Interviewer: The target is Lipoprotein, with the sequence: MKRLSLALALLASPALAQDFSAGSTAKPWNLYAEQPAFFEAKVVDLLCELTGDCPADCGAGKRQLGLLRSADNVMVLPLKNGQPVFSGAAADLAPYCGQTVEVDGLLIDDPDLGAKHVYQVQKIRLPGSEWETANRFTKVWEEENPEATGKGPWFRRDPRVLDHIEDRGYLGLGLEVDEAFIKEWF

The starting minibinder is: GTDYSKLTEEKLIKLAVVDPDLALEVLKRRGFSDREIFKIIVQSVKLKASMSGSKKPKDFLGI

A model of the two together, with the target as the first chain:
Amino acid sequence: MKRLSLALALLASPALAQDFSAGSTAKPWNLYAEQPAFFEAKVVDLLCELTGDCPADCGAGKRQLGLLRSADNVMVLPLKNGQPVFSGAAADLAPYCGQTVEVDGLLIDDPDLGAKHVYQVQKIRLPGSEWETANRFTKVWEEENPEATGKGPWFRRDPRVLDHIEDRGYLGLGLEVDEAFIKEWF
Amino acid sequence: GTDYSKLTEEKLIKLAVVDPDLALEVLKRRGFSDREIFKIIVQSVKLKASMSGSKKPKDFLGI
């Protein structure tokens, strides 16, 4: 009797891998090594979580937002939130600042591109609420900037982003440091 | 005050994504070698590029 109980306890390891694909209806993108992923997370100010410097309202549009995944406390990094902009808040995440949400989308883990814990959020909701579409940031930006010219993603055309790049470089390390890294590494 | 001594390499890479100036300051203060700093910054650059939403991550870099 006691040997069976011990064996069952050892077989019930709590380290079971989380399968986030269950319950997902994410549309494939087929750009990266991607998997559909549905999970619960808290919307967080990434710098607050890393440093303890936590201004009100997730930085009120001045901070990059992310998803702290409830199952394993992994900091999940939303697409379109890694721009070298002074406002990294995704338009679709900001209304949920500090709240626990459910998200559906594509989890990207592509070692060739250096992608780890990167996530295309397609839908977001408070638990028990209806889904809201959450991959519209470029579309919202275009509606707010109808006179913007050029092609490509919003950050190639946004004057605030372009001014930041001109001042700090594409990597945000300062022009000389950025140029050295880009020349050596790319 | 934040205790940066407990940030793992993974979190240091993520810090460099969101605040590269602070990340450099933290890495230097923790006594990372120039080689170790370079490795973390390169990994943060790759991660930042992958978060751009571009189908061509090099487009993020303007090259």
């Amino acid at each position: 009797m006691k040997r069976l109980s011990l064996a069952l306890a050892l077989l019930a390891s709590p380290a079971l891998a989380q399968d986030f694909s269950a319950g997902s209806t994410a549309k494939p993108w087929n750009l990266y090594a991607e998997q559909p992923a549905f999970f619960e997370a808290k919307v967080v100010d990434l710098l607050c979580e890393l440093t303890g410097d936590c201004p009100a309202d997730c930085g009120a549009g001045k901070r990059q937002l992310g998803l702290l995944r409830s199952a394993d406390n992994v900091m999940v990094l939303p697409l379109k939130n890694g721009q070298p902009v002074f406002s990294g808040a995704a338009a679709d995440l900001a209304p949920y600042c500090g709240q626990t949400v459910e998200v559906d989308g594509l989890l990207i883990d592509d070692p060739d591109l250096g992608a780890k814990h990167v996530y295309q959020v397609q839908k977001i909701r408070l638990p028990g609420s209806e889904w809201e579409t959450a991959n519209r940031f470029t579309k919202v930006w275009e509606e707010e900037n109808p006179e913007a010219t050029g092609k490509g993603p919003w950050f190639r055309r946004d004057p605030r982003v372009l001014d930041h790049i001109e001042d700090r470089g594409y990597l945000g390390l300062g022009l000389e440091v950025d140029e050295a890294f880009i020349k050596e590494w790319f | 005050g934040t205790d940066y001594s407990k940030l793992t390499e993974e979190k240091l890479i993520k810090l460099a994504v969101v605040d590269p100036d602070l990340a450099l300051e933290v890495l230097k203060r923790r006594g990372f070698s120039d080689r170790e700093i370079f490795k973390i910054i390169v990994q943060s650059v790759k991660l930042k590029a992958s978060m751009s939403g571009s189908k061509k991550p090099k487009d993020f870099l303007g090259i």

All structures and binding changes here are computed predictions, unconfirmed by measurement.

If we swap in p.Leu15Pro and p.Phe60His, does the binder hold the target any differently?

Designer: Yes, its predicted hold is far weaker. Beforehand, binder Leu15 rests against target Leu50, and binder Phe60 against target Gln83, Pro84 and Phe155. The variant has no reliable placement. Proline may disrupt the first helix, but the two swaps' effects can't be separated.

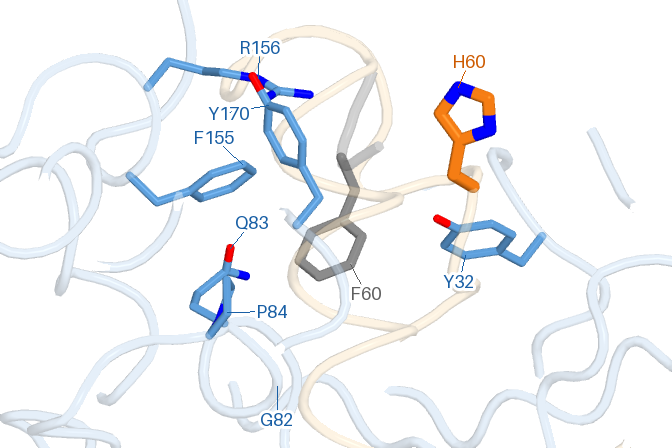
The p.Phe60His swap overlaid on the earlier pose, old side chain gray and new orange, with target residues including Pro84 and Phe155 in blue. Here and below, any dashes link polar atoms that lie close in one sampled model; the text goes by what most predictions agree on, which may be fewer bonds.

Interviewer: Could p.Pro57Phe with p.Gly62Val cost the binder some grip?

Designer: Yes, the modelled grip loosens greatly, leaving the pose uncertain. Binder Pro57 only grazes target Tyr32, as binder Gly62 does target Arg156 and Tyr170. Such faint contacts explain little; perhaps proline or glycine helps shape the binder's tail.

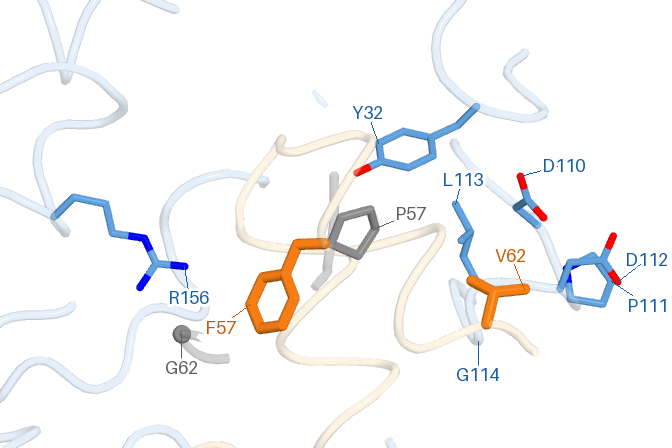
The p.Pro57Phe and p.Gly62Val swaps on the earlier pose, with target Tyr32, Leu113 and Arg156.

Interviewer: Claim: p.Met51Trp binds better than the running best. Agree or disagree?

Designer: Disagree; it is predicted to bind far worse. Binder Met51, in the third helix, nestles against target Leu77, Gly82 and Val118 and shares a backbone hydrogen bond with target Lys80. Tryptophan yields no dependable pose, possibly because its rigid rings can't fit where flexible methionine does.

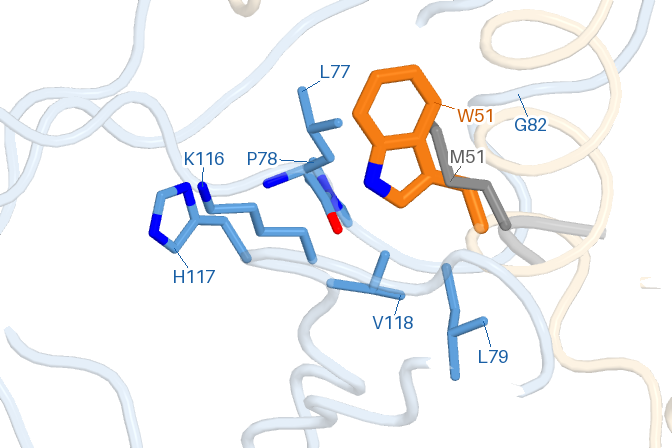
The p.Met51Trp swap on the earlier pose, among target Leu77, Gly82 and Val118.

Interviewer: How does p.Glu10Leu with p.Lys11Tyr look for binding?

Designer: Poor; computed binding deteriorates sharply. In the first helix, binder Glu10 hydrogen-bonds to target His117, and binder Lys11 lies against target Leu50. The swaps remove two charges, and the variant can't be placed well enough to read new contacts.

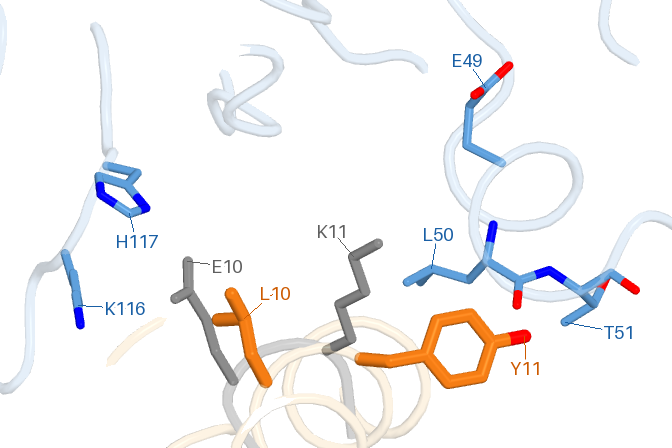
The p.Glu10Leu and p.Lys11Tyr swaps on the earlier pose, near target Leu50 and His117.

Interviewer: What does p.Glu10Ile alone do to affinity?

Designer: It lowers predicted affinity greatly, again with no trustworthy pose. Isoleucine's side chain can't hydrogen-bond to target His117, though that bond may not be the cause. A greasy group may simply be unwelcome beside target Lys116 and His117.

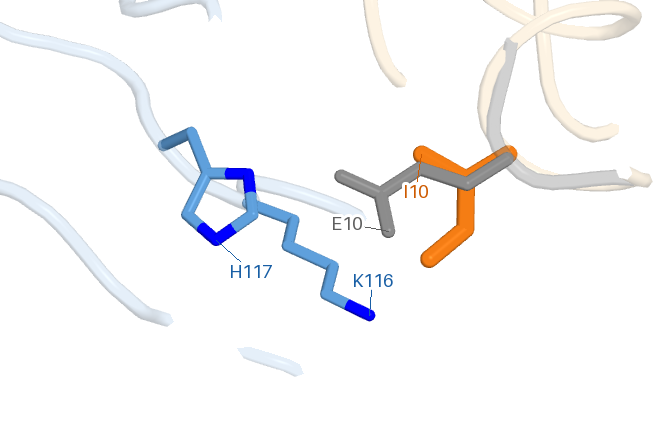
The p.Glu10Ile swap on the earlier pose, beside target Lys116 and His117.

Interviewer: Evaluate p.Phe38Lys: better binder, worse binder, or equivalent?

Designer: A better binder, by prediction, and the new running best. Like phenylalanine, this third-helix lysine lies against target Phe181 and Trp185, and it adds a salt bridge to target Glu184. The site may prefer a polar tip, provided the packing survives.

Elsewhere, binder Lys55 gains a hydrogen bond to target Leu31's backbone, and binder Leu61 reaches target Ile182. Binder Glu10 loses its bond to target His117, and binder Lys46 leaves target Trp185.

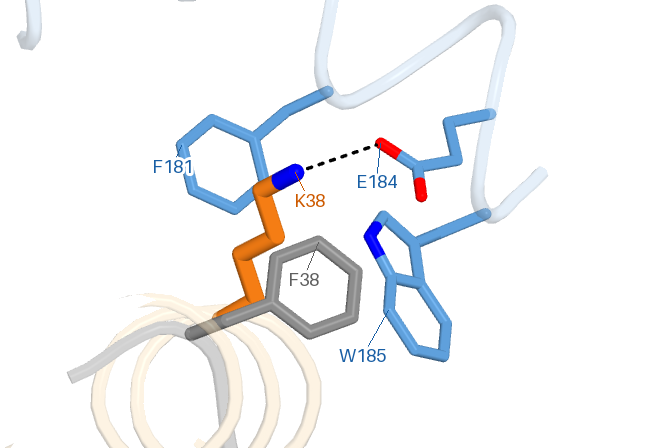
The p.Phe38Lys swap with target Phe181, Glu184 and Trp185.

Interviewer: If we swap in p.Ser50Val and p.Ser54Phe, does the hold change?

Designer: Yes, the binder is predicted to hold on better, so both join Lys38 in the running best. Binder Ser50 meets target Ala115, whereas valine also reaches target Tyr32, Leu113 and Val118. In the following loop, binder Phe54 keeps the backbone hydrogen bond to target Tyr32 and adds contact with target Phe155.

Covering more hydrophobic surface plausibly helps, though neither swap can take sole credit. The gain comes despite binder Glu10 losing a salt bridge to target Lys116.

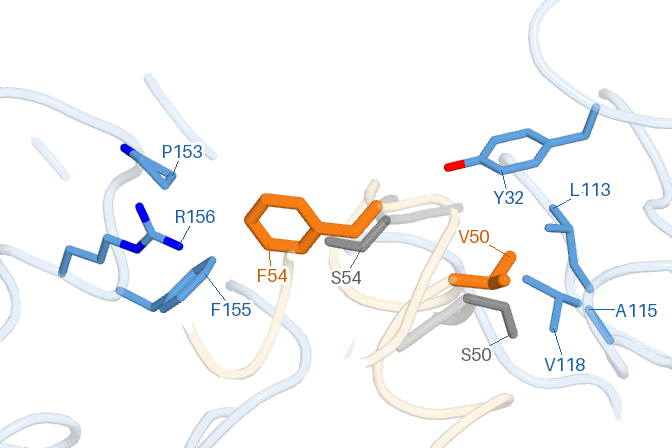
The p.Ser50Val and p.Ser54Phe swaps with target Tyr32, Leu113, Ala115, Val118 and Phe155.

Interviewer: Could p.Leu15Met with p.Ile41Ala cost some grip?

Designer: Yes, the predicted grip loosens. Binder position 15 still touches target Leu50, and position 41 target Phe181, while binder Lys14 loses its hydrogen bond to target His117. Alanine may cover the aromatic ring less well, or methionine may fit less snugly.

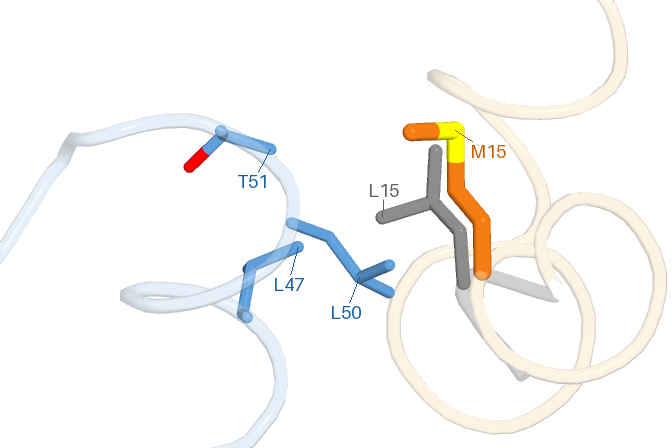
The p.Leu15Met swap near target Leu47, Leu50 and Thr51.

Interviewer: Claim: p.Asp21Asn with p.Leu24Met beats the running best. Agree or disagree?

Designer: Disagree; computed binding is about equal, so neither is kept. In the binder's second helix, position 21 trades a salt bridge with target Arg168 for a hydrogen bond to target Gly172's backbone. Binder Met24 settles against target Leu173, which leucine only brushes. These changes may offset each other, or both may matter little.

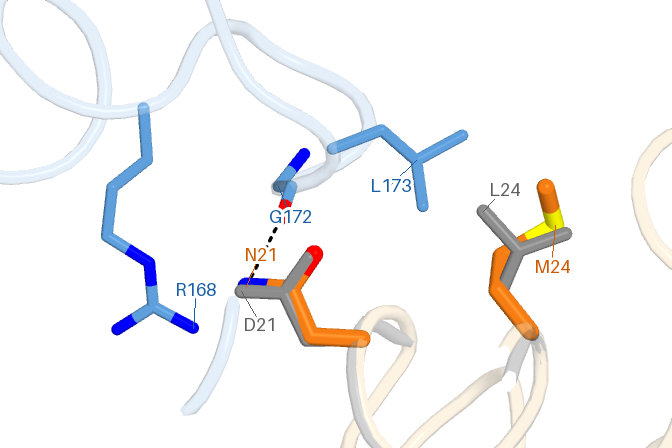
The p.Asp21Asn and p.Leu24Met swaps with target Arg168, Gly172 and Leu173.

Interviewer: How does p.Leu15Asp with p.Phe60Val look?

Designer: Poor; predicted binding falls steeply, and no convincing pose emerges. In the running best, binder Phe60 only skims target Arg156 and Tyr170, while binder Leu15 still meets target Leu50. I suspect the charge placed against that hydrophobic residue, but this pair doesn't isolate it.

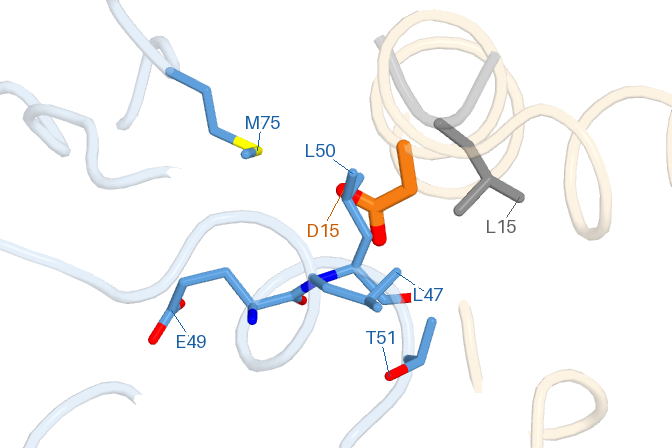
The p.Leu15Asp swap on the earlier pose, near target Leu47, Glu49 and Leu50.

Interviewer: What does p.Lys48Ala do to affinity?

Designer: Nothing meaningful; modelled affinity holds steady, and the running best stays. Binder Lys48 hydrogen-bonds to target Leu171's backbone, while alanine merely grazes target Asn81. That bond seems dispensable, perhaps because water can replace it.

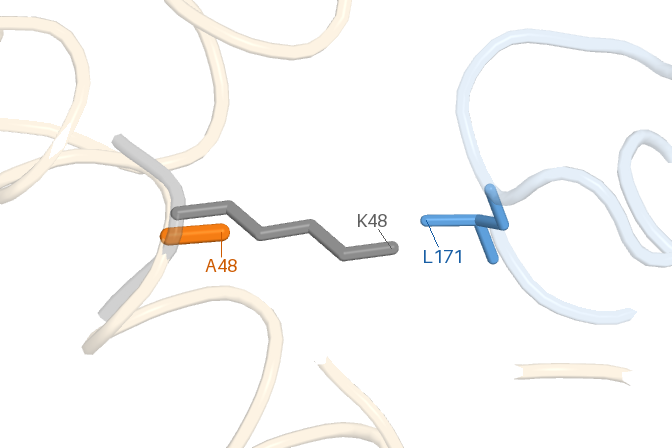
The p.Lys48Ala swap beside target Leu171.

Interviewer: Evaluate p.Val17Ser with p.Lys46Trp: better, worse, or equivalent?

Designer: A worse binder, as modelled. Binder position 17 stays in faint contact with target Gln64 and now brushes target Pro84. Binder Trp46 leans on target Leu113, which lysine hardly reaches. Binder Phe60 gains contact with target Gly82, while binder Lys14 loses its bond to target His117. These contacts don't clearly explain the decline, but added packing evidently guarantees nothing.

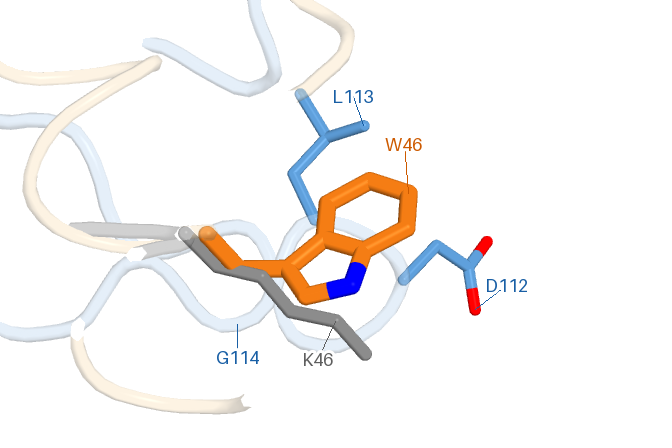
The p.Lys46Trp swap with target Asp112, Leu113 and Gly114.

Interviewer: If we swap in p.Lys38Asp, does the binder hold on any differently?

Designer: Not really; the predicted hold is much the same, and Lys38 stays. Aspartate still touches target Phe181 and Trp185, but puts a like charge near target Glu184 in place of the salt bridge. So that bridge probably doesn't explain lysine's advantage over phenylalanine. A preference for polarity fits both results.

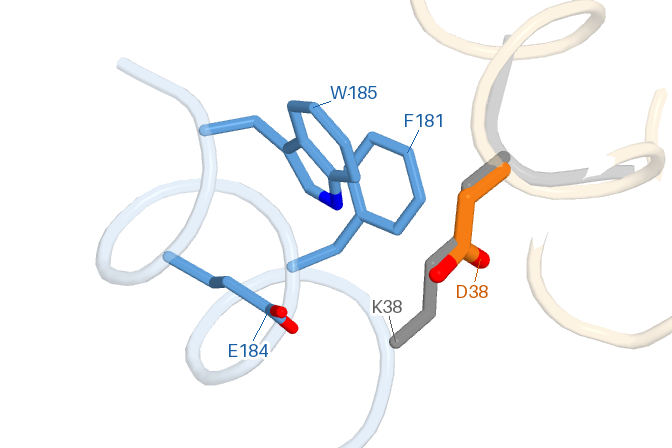
The p.Lys38Asp swap with target Phe181, Glu184 and Trp185.

Interviewer: Could p.Thr2Leu with p.Lys14Gln cost some grip?

Designer: No, the computed grip stays about the same, and neither is kept. Binder Leu2 rests on target Thr51 and Gly52, where threonine only skims Thr51. Binder Gln14 gives up lysine's hydrogen bonds to target His117 and the Met75 backbone, along with close packing against Met75 and Leu77. Either those contacts matter little or the leucine compensates.

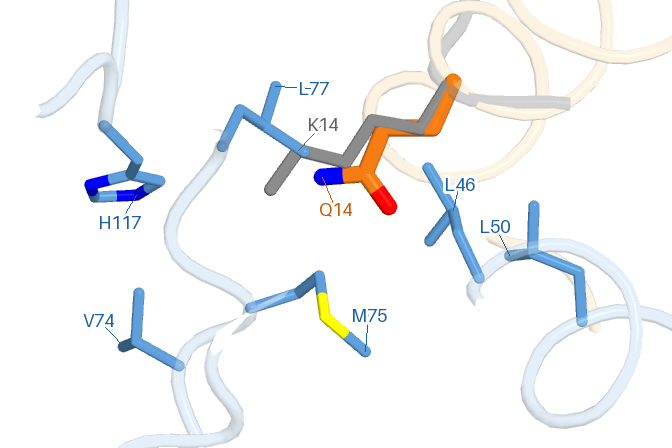
The p.Lys14Gln swap near target Met75, Leu77 and His117.

Interviewer: Claim: p.Lys58Arg binds better than the running best. Agree or disagree?

Designer: Disagree; it is predicted to be about equal, so lysine stays. In the binder's fourth helix, arginine turns a glancing contact with target Phe186 into a hydrogen bond to its backbone. The cost of shedding water may cancel the benefit.

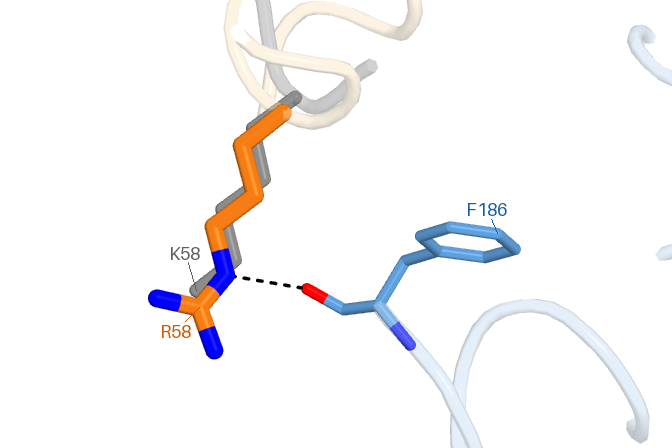
The p.Lys58Arg swap beside target Phe186.

Interviewer: How does p.Leu22Ile look for binding?

Designer: Unremarkable, with expected binding essentially unchanged, so it isn't kept. Binder Leu22, in the second helix, brushes target Thr51, while isoleucine sits against target Leu47. These similar hydrophobic side chains seem interchangeable here.

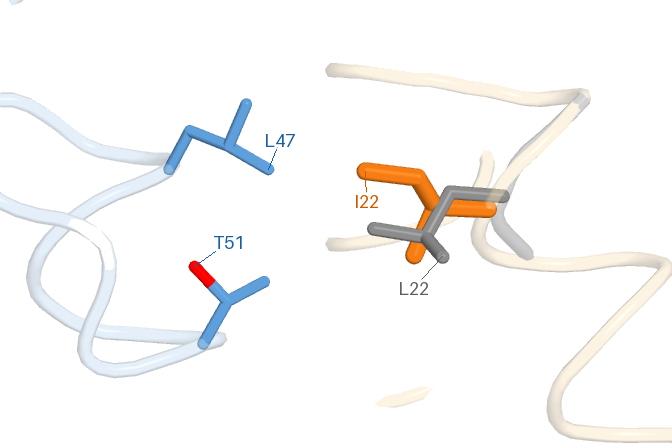
The p.Leu22Ile swap with target Leu47 and Thr51.

Interviewer: Which variant ranks best overall?

Designer: The one carrying p.Phe38Lys, p.Ser50Val and p.Ser54Phe. It is predicted to bind far better than the start, with a confidently modelled interface.

Its sequence is: GTDYSKLTEEKLIKLAVVDPDLALEVLKRRGFSDREIKKIIVQSVKLKAVMSGFKKPKDFLGI

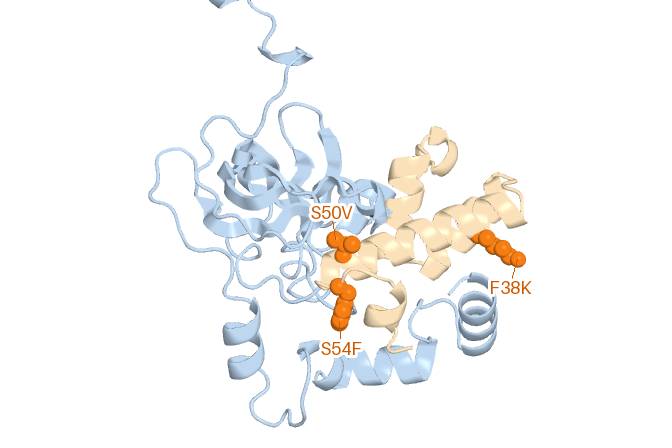
The whole final complex, target pale blue and binder pale orange, with side chains that differ from the start as orange spheres.

Interviewer: What does this target want from a binder?

Designer: The predictions favor well-fitted hydrophobic packing. Binder Val50, Met51 and Phe54 cover target Tyr32, Leu77, Leu113, Val118 and Phe155. Binder Leu15 and Val18 meet target Leu46, Leu47 and Leu50, while binder Ile41, Val42, Val45 and Leu61 cover the patch around target Leu171, Phe181, Trp185 and Phe186. They also favor a polar residue of either charge at binder position 38, and glutamate over a greasy residue at 10. Individual hydrogen bonds at 48 and 58 seem to add little.

They argue against bulky tryptophan at binder position 51. Less certainly, because the swaps come in pairs, they discourage proline or aspartate at 15, shrinking Ile41, combining Ser17 with Trp46, and replacing the tail's Pro57, Phe60 or Gly62.